Q: What is the target, and where is the site?

A: It is mycothiol acetyltransferase from Grimontia, possibly just one domain. The site spans helices, strands and loops, mixing aromatic, aliphatic and charged side chains. Every structure, and every gain, loss or tie, is computed rather than measured.

Q: The target sequence is: MNVLVRNASLQDVSNIAQIHVDAWIQTYEGLIPEDYIKAQTLEKREALWRKIISKNLAHVLVAEQNHSLIGFASFGQDVDSPTPNSYELTSIYLLPQATGRGVGKALYSECEKRLQHLQAESVSLWVLDTNHRAINFYNKLGFEATGKSNKERSGNITLNDLEMVKRLDIS

The starting binder, a nanobody, is: QVQLQESGGGLVQPGGSLRLSCAASGSISRHYNMGWYRQAPGKQREPVAISDAFGETTYAEPVKGRFTISRDNAQNKVYLQMNSLKPEDTAVYYCWLENIYTGRSSWGQGTQVTVSS

Predicted complex (target, then binder):
């Protein structure tokens, strides 16, 4: 599979937003209330990614195959950590048809190369506790649960995110 | 679990000032938009001031130049400095936050602000 991972540009915003909508539906159907999923509109996602990319507020990478975007990832410095070399993987999403083919690993591997260049000592993320597929994916990449969690009420359901962290080798 | 706790409301004379604060409790502190909404009697809840996750602020037209939002990301707090208060600012003020990646939002219980002689 020939997949190019590159920096996102403003021309990618609409495609990133569409991937975010489509991947989010596939990922969270049955795990999060449908009203909540539908509230995350394409317009909201476009506005978000346009601001992030145009103002360089995070690092955003896209995975491209046959001149089409099939996934994206974002990461940046962990604003909640007092440690200056702590980073956060804030998004990693693939189109449904791109899953299970090593694209996620390729996309994350490029993120990790960039993090190592930035002298990151660790990268953290938050994952819904019922999203077992994502948790297994992160475990295979070397992430481990920290024991921290964050609970939020969404309608009649309490949603629980788990923190996972990977320590990075600095050589 | 995330809970929002407002403080700083009360009764003040026209032309006076109040400073509202809001603290988020629990294990949060991710990329959040934070801010203040208000609801006057018989009206819909409306945005007042928002500090987005990246430090940009927006204000409702009636409060521009009089209100200032600020936030302390290290402590997950947001503040609203309200100057030159007018009777039409009388409302319940609600703290609000929204995770920019998930769209999850939370509301405080509200704090009453009354501007009257």
């Amino acid at each position: 599979m020939n997949v190019l991972v590159r920096n996102a540009s403003l021309q990618d915003v609409s495609n990133i937003a569409q991937i975010h909508v489509d991947a989010w539906i596939q990922t969270y159907e049955g795990l999060i209330p449908e009203d909540y999923i539908k509230a995350q509109t394409l317009e909201k996602r476009e506005a978000l990614w346009r601001k992030i990319i145009s103002k360089n507020l995070a690092h955003v990478l896209v995975a491209e195959q046959n001149h089409s975007l099939i996934g994206f990832a974002s990461f940046g410095q962990d604003v909640d950590s007092p440690t200056p070399n702590s980073y956060e993987l804030t998004s990693i999403y693939l189109l449904p048809q791109a899953t299970g083919r090593g694209v996620g690993k390729a996309l994350y591997s490029e993120c990790e190369k960039r993090l190592q260049h930035l002298q990151a000592e660790s990268v953290s993320l938050w994952v819904l506790d019922t999203n077992h597929r994502a948790i297994n994916f992160y475990n295979k990449l070397g992430f481990e649960a920290t024991g921290k969690s964050n609970k939020e009420r969404s309608g009649n359901i309490t949603l629980n995110d788990l923190e996972m962290v990977k320590r990075l080798d600095i050589s | 679990q995330v809970q929002l706790q407002e403080s700083g409301g009360g009764l003040v004379q026209p032309g006076g000032s109040l400073r509202l604060s809001c603290a988020a409790s629990g294990s949060i502190s991710r990329h959040y938009n934070m801010g203040w909404y208000r609801q006057a009697p018989g009206k819909q809840r409306e945005p007042v001031a928002i500090s987005d996750a990246f430090g940009e602020t927006t204000y409702a037209e009636p409060v521009k130049g009089r209100f200032t939002i600020s936030r302390d990301n290290a402590q997950n707090k947001v503040y609203l400095q309200m100057n030159s208060l007018k009777p039409e600012d009388t409302a319940v003020y609600y703290c609000w936050l929204e995770n920019i990646y998930t769209g999850r939002s939370s509301w405080g219980q509200g704090t009453q602000v009354t501007v009257s002689s």

Numbering runs sequentially along each chain, without an antibody scheme. What does S27L+R30K+F54W+S105H do?

A: In the binder's CDR1, S27 grazes target W126 and N150, and R30 grazes D80 and E88. F54 in CDR2 rests against target I52 and L57, while S105 in CDR3 has no lasting partner.

The modelled interface improves, making this design the parent sequence. Binder W54 additionally reaches target K51, H105 meets Y36, and I28 settles against W126, while L27 and K30 hold no stable contacts. Larger rings may cover more surface, but no single edit can take the credit.

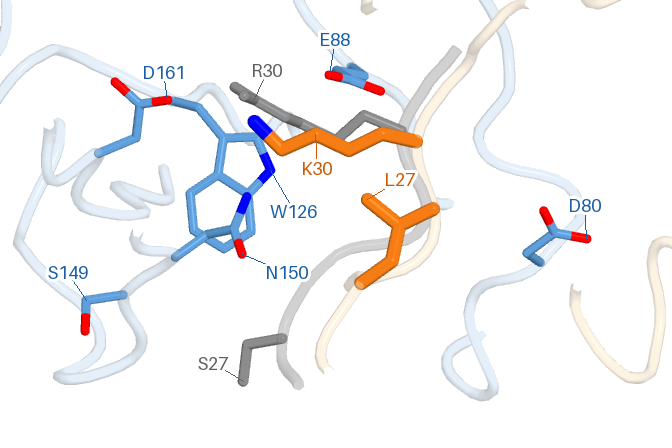
Binder edits R30K and S27L near target D80, E88, W126 and N150, with old side chains gray, new ones orange and target residues blue. Here and below, any dashes link polar atoms that lie close in one sampled model; the text counts only contacts that most of the models share.

Q: What about R104K in CDR3?

A: Binder R104 lies against target E152 and L159 and forms a salt bridge with D161. With lysine, the modelled interface deteriorates, so the parent sequence stands. K104 keeps the bridge and meets target Y36 but leaves E152 and L159, and binder I28 loses target W126. Charge alone seems insufficient without arginine's broad, flat tip.

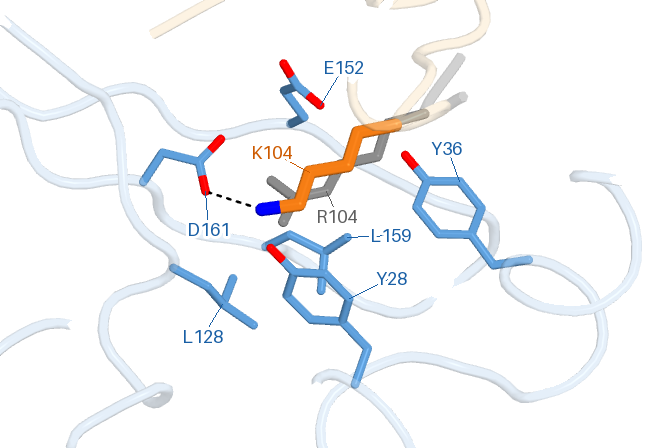
R104K near target Y36, E152, L159 and D161.

Q: And E56L in CDR2?

A: Binder E56 forms salt bridges with target K51 and K55. The modelled interface deteriorates, and the edit is dropped. Leucine only brushes K51, and the loss of charge pairing is the likely cost.

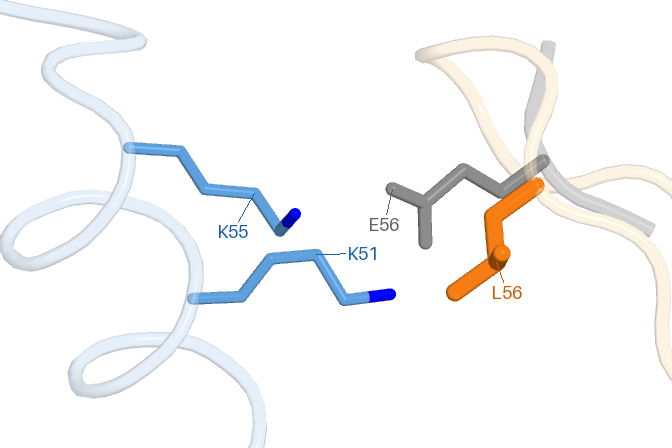
E56L beside target K51 and K55.

Q: How does Y101L fare in CDR3?

A: Binder Y101 nestles against target W49 and T90. This swap makes the modelled interface deteriorate, so tyrosine stays. Leucine retains T90 but loses W49, perhaps because it lacks the ring's reach.

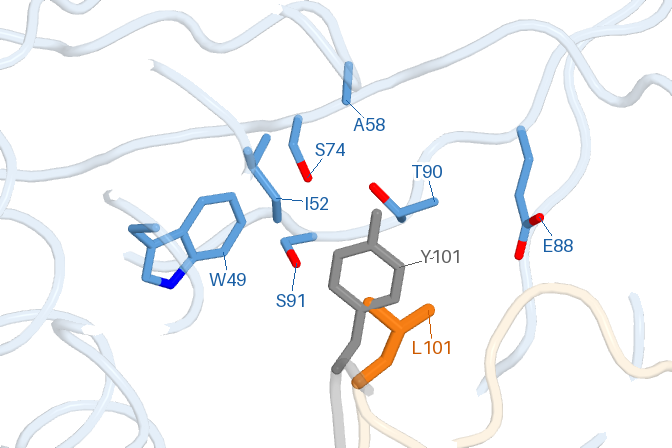
Y101L near target W49, I52 and T90.

Q: What happens with E56D?

A: The parent sequence still has E56 paired with target K51 and K55. Here the modelled interface improves, and D56 is carried forward. Both salt bridges persist, and binder I100 gains a backbone hydrogen bond to target R45. The shorter acid may let the binder seat better while preserving the charge.

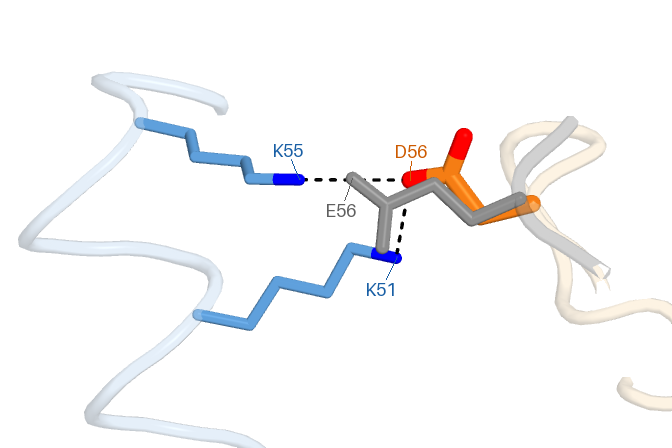
E56D beside target K51 and K55.

Q: What about D52Y, also in CDR2?

A: Binder D52 makes a salt bridge with target K51. The modelled interface deteriorates sharply, and aspartate is kept. Tyrosine finds no stable partner, binder W54 loses target I52, and binder I100 loses its bond to target R45. Replacing a small acid with a bulky ring probably both removes an anchor and displaces its neighbours.

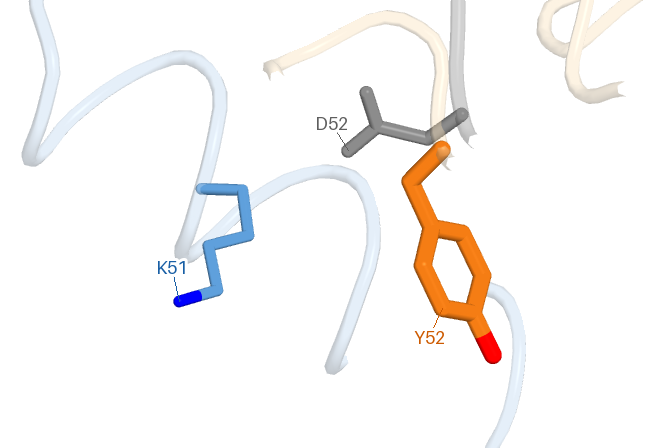
D52Y beside target K51.

Q: And L27S, restoring the starting residue?

A: Binder L27 only skims target N150. On reverting it, the modelled interface deteriorates, so leucine remains. Serine gains a hydrogen bond to target D80, but binder D56 loses target K55 and binder I100 loses its bond to target R45. Leucine's own contacts do not explain its advantage; it may influence loop shape or the binder's seating.

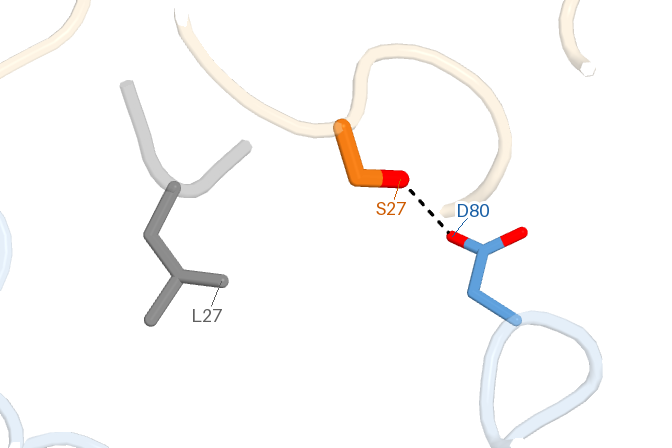
L27S near target D80, with the old binder laid onto the new pose.

Q: What does H31K do in CDR1?

A: Binder H31 hydrogen-bonds to target E88. The modelled interface deteriorates, leaving the parent sequence unchanged. Lysine makes no lasting contact despite its opposite charge to E88, which suggests that histidine's compact shape matters.

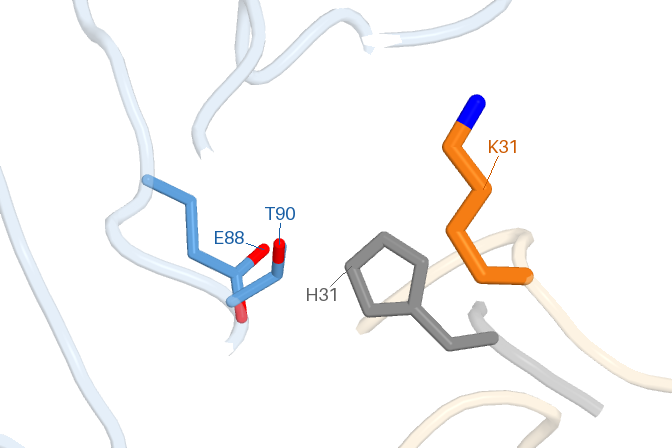
H31K near target E88 and T90.

Q: How about Y101K?

A: In this parent sequence, Y101 touches target W49 and T90 and makes a backbone hydrogen bond to H20. Again the modelled interface deteriorates, and the edit is discarded. K101 trades those contacts for a backbone bond to target R45, while binder I100 loses target R45 and L48. Binder N99 gains a hydrogen bond to target E152, but a flexible, charged chain seems a poor substitute for the ring.

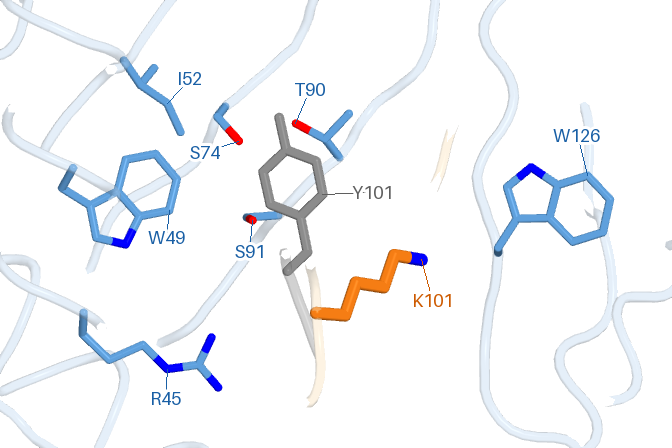
Y101K near target R45, W49 and T90.

Q: And Y101A?

A: The same tyrosine is replaced, with its contacts to target H20, W49 and T90. With alanine the modelled interface deteriorates, so Y101 stays. The backbone bond to H20 survives and binder N99 engages target E152, but W49 and T90 are lost. A methyl group probably leaves too much space unfilled.

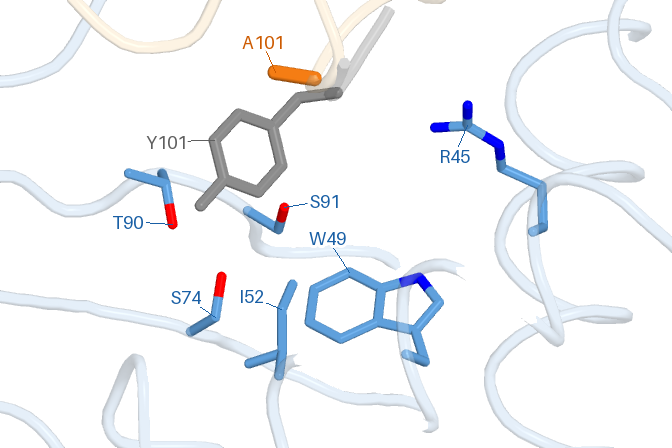
Y101A near target W49, I52 and T90.

Q: What comes of T102L, next door?

A: Binder T102 makes a backbone hydrogen bond to target W24. The modelled interface improves, giving a new parent sequence. L102 keeps that bond, binder Q1 and G26 gain backbone bonds to target N150, and binder E98 hydrogen-bonds to target Q40. Leucine adds no contact itself, so the benefit may be indirect, through the way CDR3 sits.

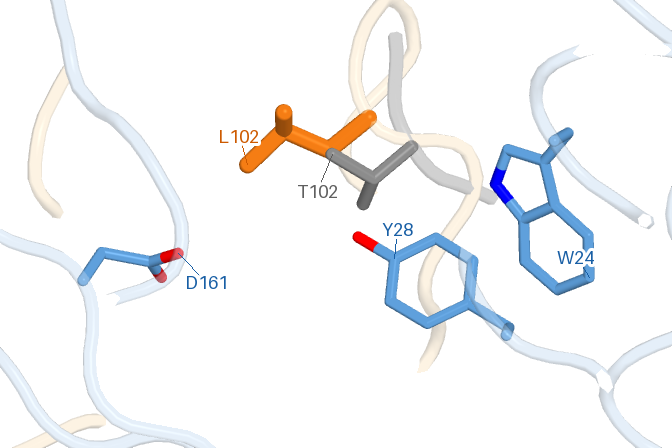
T102L near target W24, Y28 and D161.

Q: What about G103N?

A: Binder G103 makes backbone hydrogen bonds to target W24 and Q40. The modelled interface deteriorates, and glycine is retained. Asparagine hydrogen-bonds to target H20, touches W24, Q40 and R45, and keeps the backbone bond to Q40. Binder R104 and H105 also gain contacts with target Y36. However, the backbone bond to W24 disappears, as does the bond from binder E98 to target Q40. The added side chain may disturb a close backbone fit.

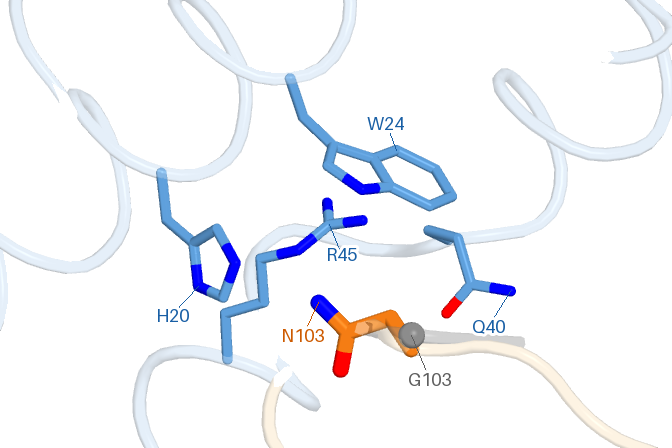
G103N among target H20, W24, Q40 and R45.

Q: How does I28V+W54F+R104Y+H105S fare?

A: Binder I28 touches target W126 and N150, W54 covers L48, K51, I52 and L57, and H105 meets Y36. Binder R104 now hydrogen-bonds to target Y28, rests along L159, and forms salt bridges with E152 and D161.

Together these edits make the modelled interface deteriorate, and none is kept. V28 and F54 retain their partners, but Y104 loses the salt bridges and target Y28, and S105 only grazes target Y36 and R153. Binder K30 and Y32 gain polar contacts, while Q1, G26 and E98 lose their recently gained bonds. Losing arginine is a plausible cause, though it is not isolated here.

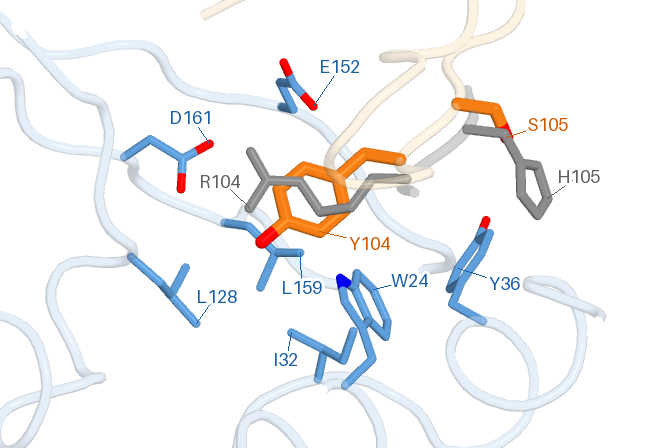
R104Y and H105S near target Y36, E152, L159 and D161.

Q: And I28V+I100V+Y101N+R104H?

A: Binder I28 and R104 begin with the contacts just described. Binder I100 touches target L48 and bonds to R45 through the backbone, while Y101 contacts H20, W49, I52 and T90.

The modelled interface deteriorates greatly, so the parent sequence holds. V28 keeps its partners, but V100 only skims target L48, N101 retains just T90, and H104 touches E152 and L159 without salt bridges. Binder L102 gains target D161, while Q1 and G26 lose N150 and H31 loses T90. Shrinking several CDR3 side chains probably costs both surface fit and charge pairing, though the blame cannot be divided.

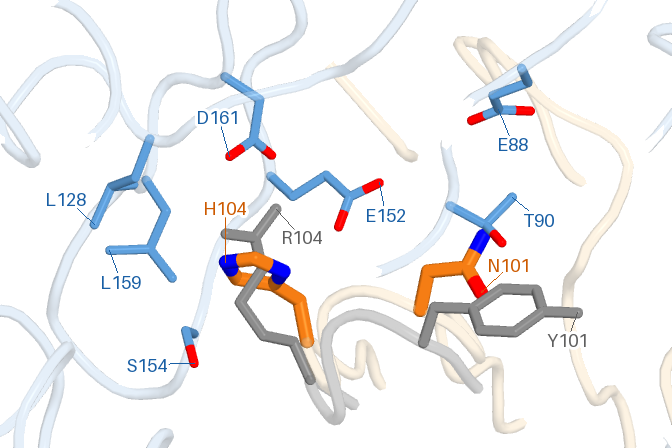
R104H and Y101N near target T90, E152, L159 and D161.

Q: What does H31K do in the parent sequence carrying L102?

A: Binder H31 now touches target T90 as well as hydrogen-bonding to E88. Once more the modelled interface deteriorates, and histidine stays. Lysine again finds no lasting partner, binder V2 loses target K151 and E152, and binder G26 loses target N150. The ring may help position this side of the binder.

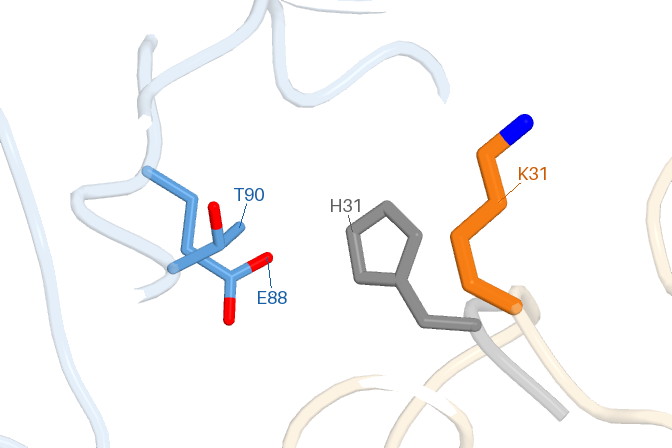
H31K beside target E88 and T90.

Q: Which design is best overall?

A: The one carrying S27L+R30K+F54W+E56D+T102L+S105H. Its modelled interface improves greatly on the start and is predicted with confidence, although whether it really binds is unknown.

Its sequence is: QVQLQESGGGLVQPGGSLRLSCAASGLISKHYNMGWYRQAPGKQREPVAISDAWGDTTYAEPVKGRFTISRDNAQNKVYLQMNSLKPEDTAVYYCWLENIYLGRHSWGQGTQVTVSS

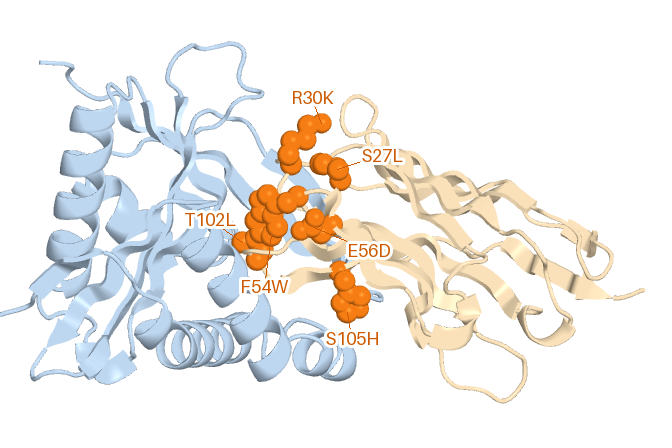
The final complex, with the target pale blue, the binder pale orange and side chains that differ from the start as orange spheres.

Q: What does this target want from a binder?

A: In CDR3, the predictions favor tyrosine at binder position 101 against target W49, I52 and T90, and arginine at 104 against Y28, E152, L159 and D161. Between them, they favor leucine at 102 and glycine at 103, which make backbone bonds to target W24.

In CDR2, they favor aspartates at binder positions 52 and 56 beside target K51. Binder W54 covers the patch around target I52 and L57, though tryptophan's advantage over phenylalanine is never isolated. In CDR1, they favor histidine at 31 for target E88 and T90, and leucine over serine at 27. The binder's N-terminus adds backbone bonds to target N150 and K151.

They disfavor removing either CDR2 acid, giving up the ring at binder position 101, placing lysine at 31 or 104, and adding asparagine at 103, even though it makes extra contacts.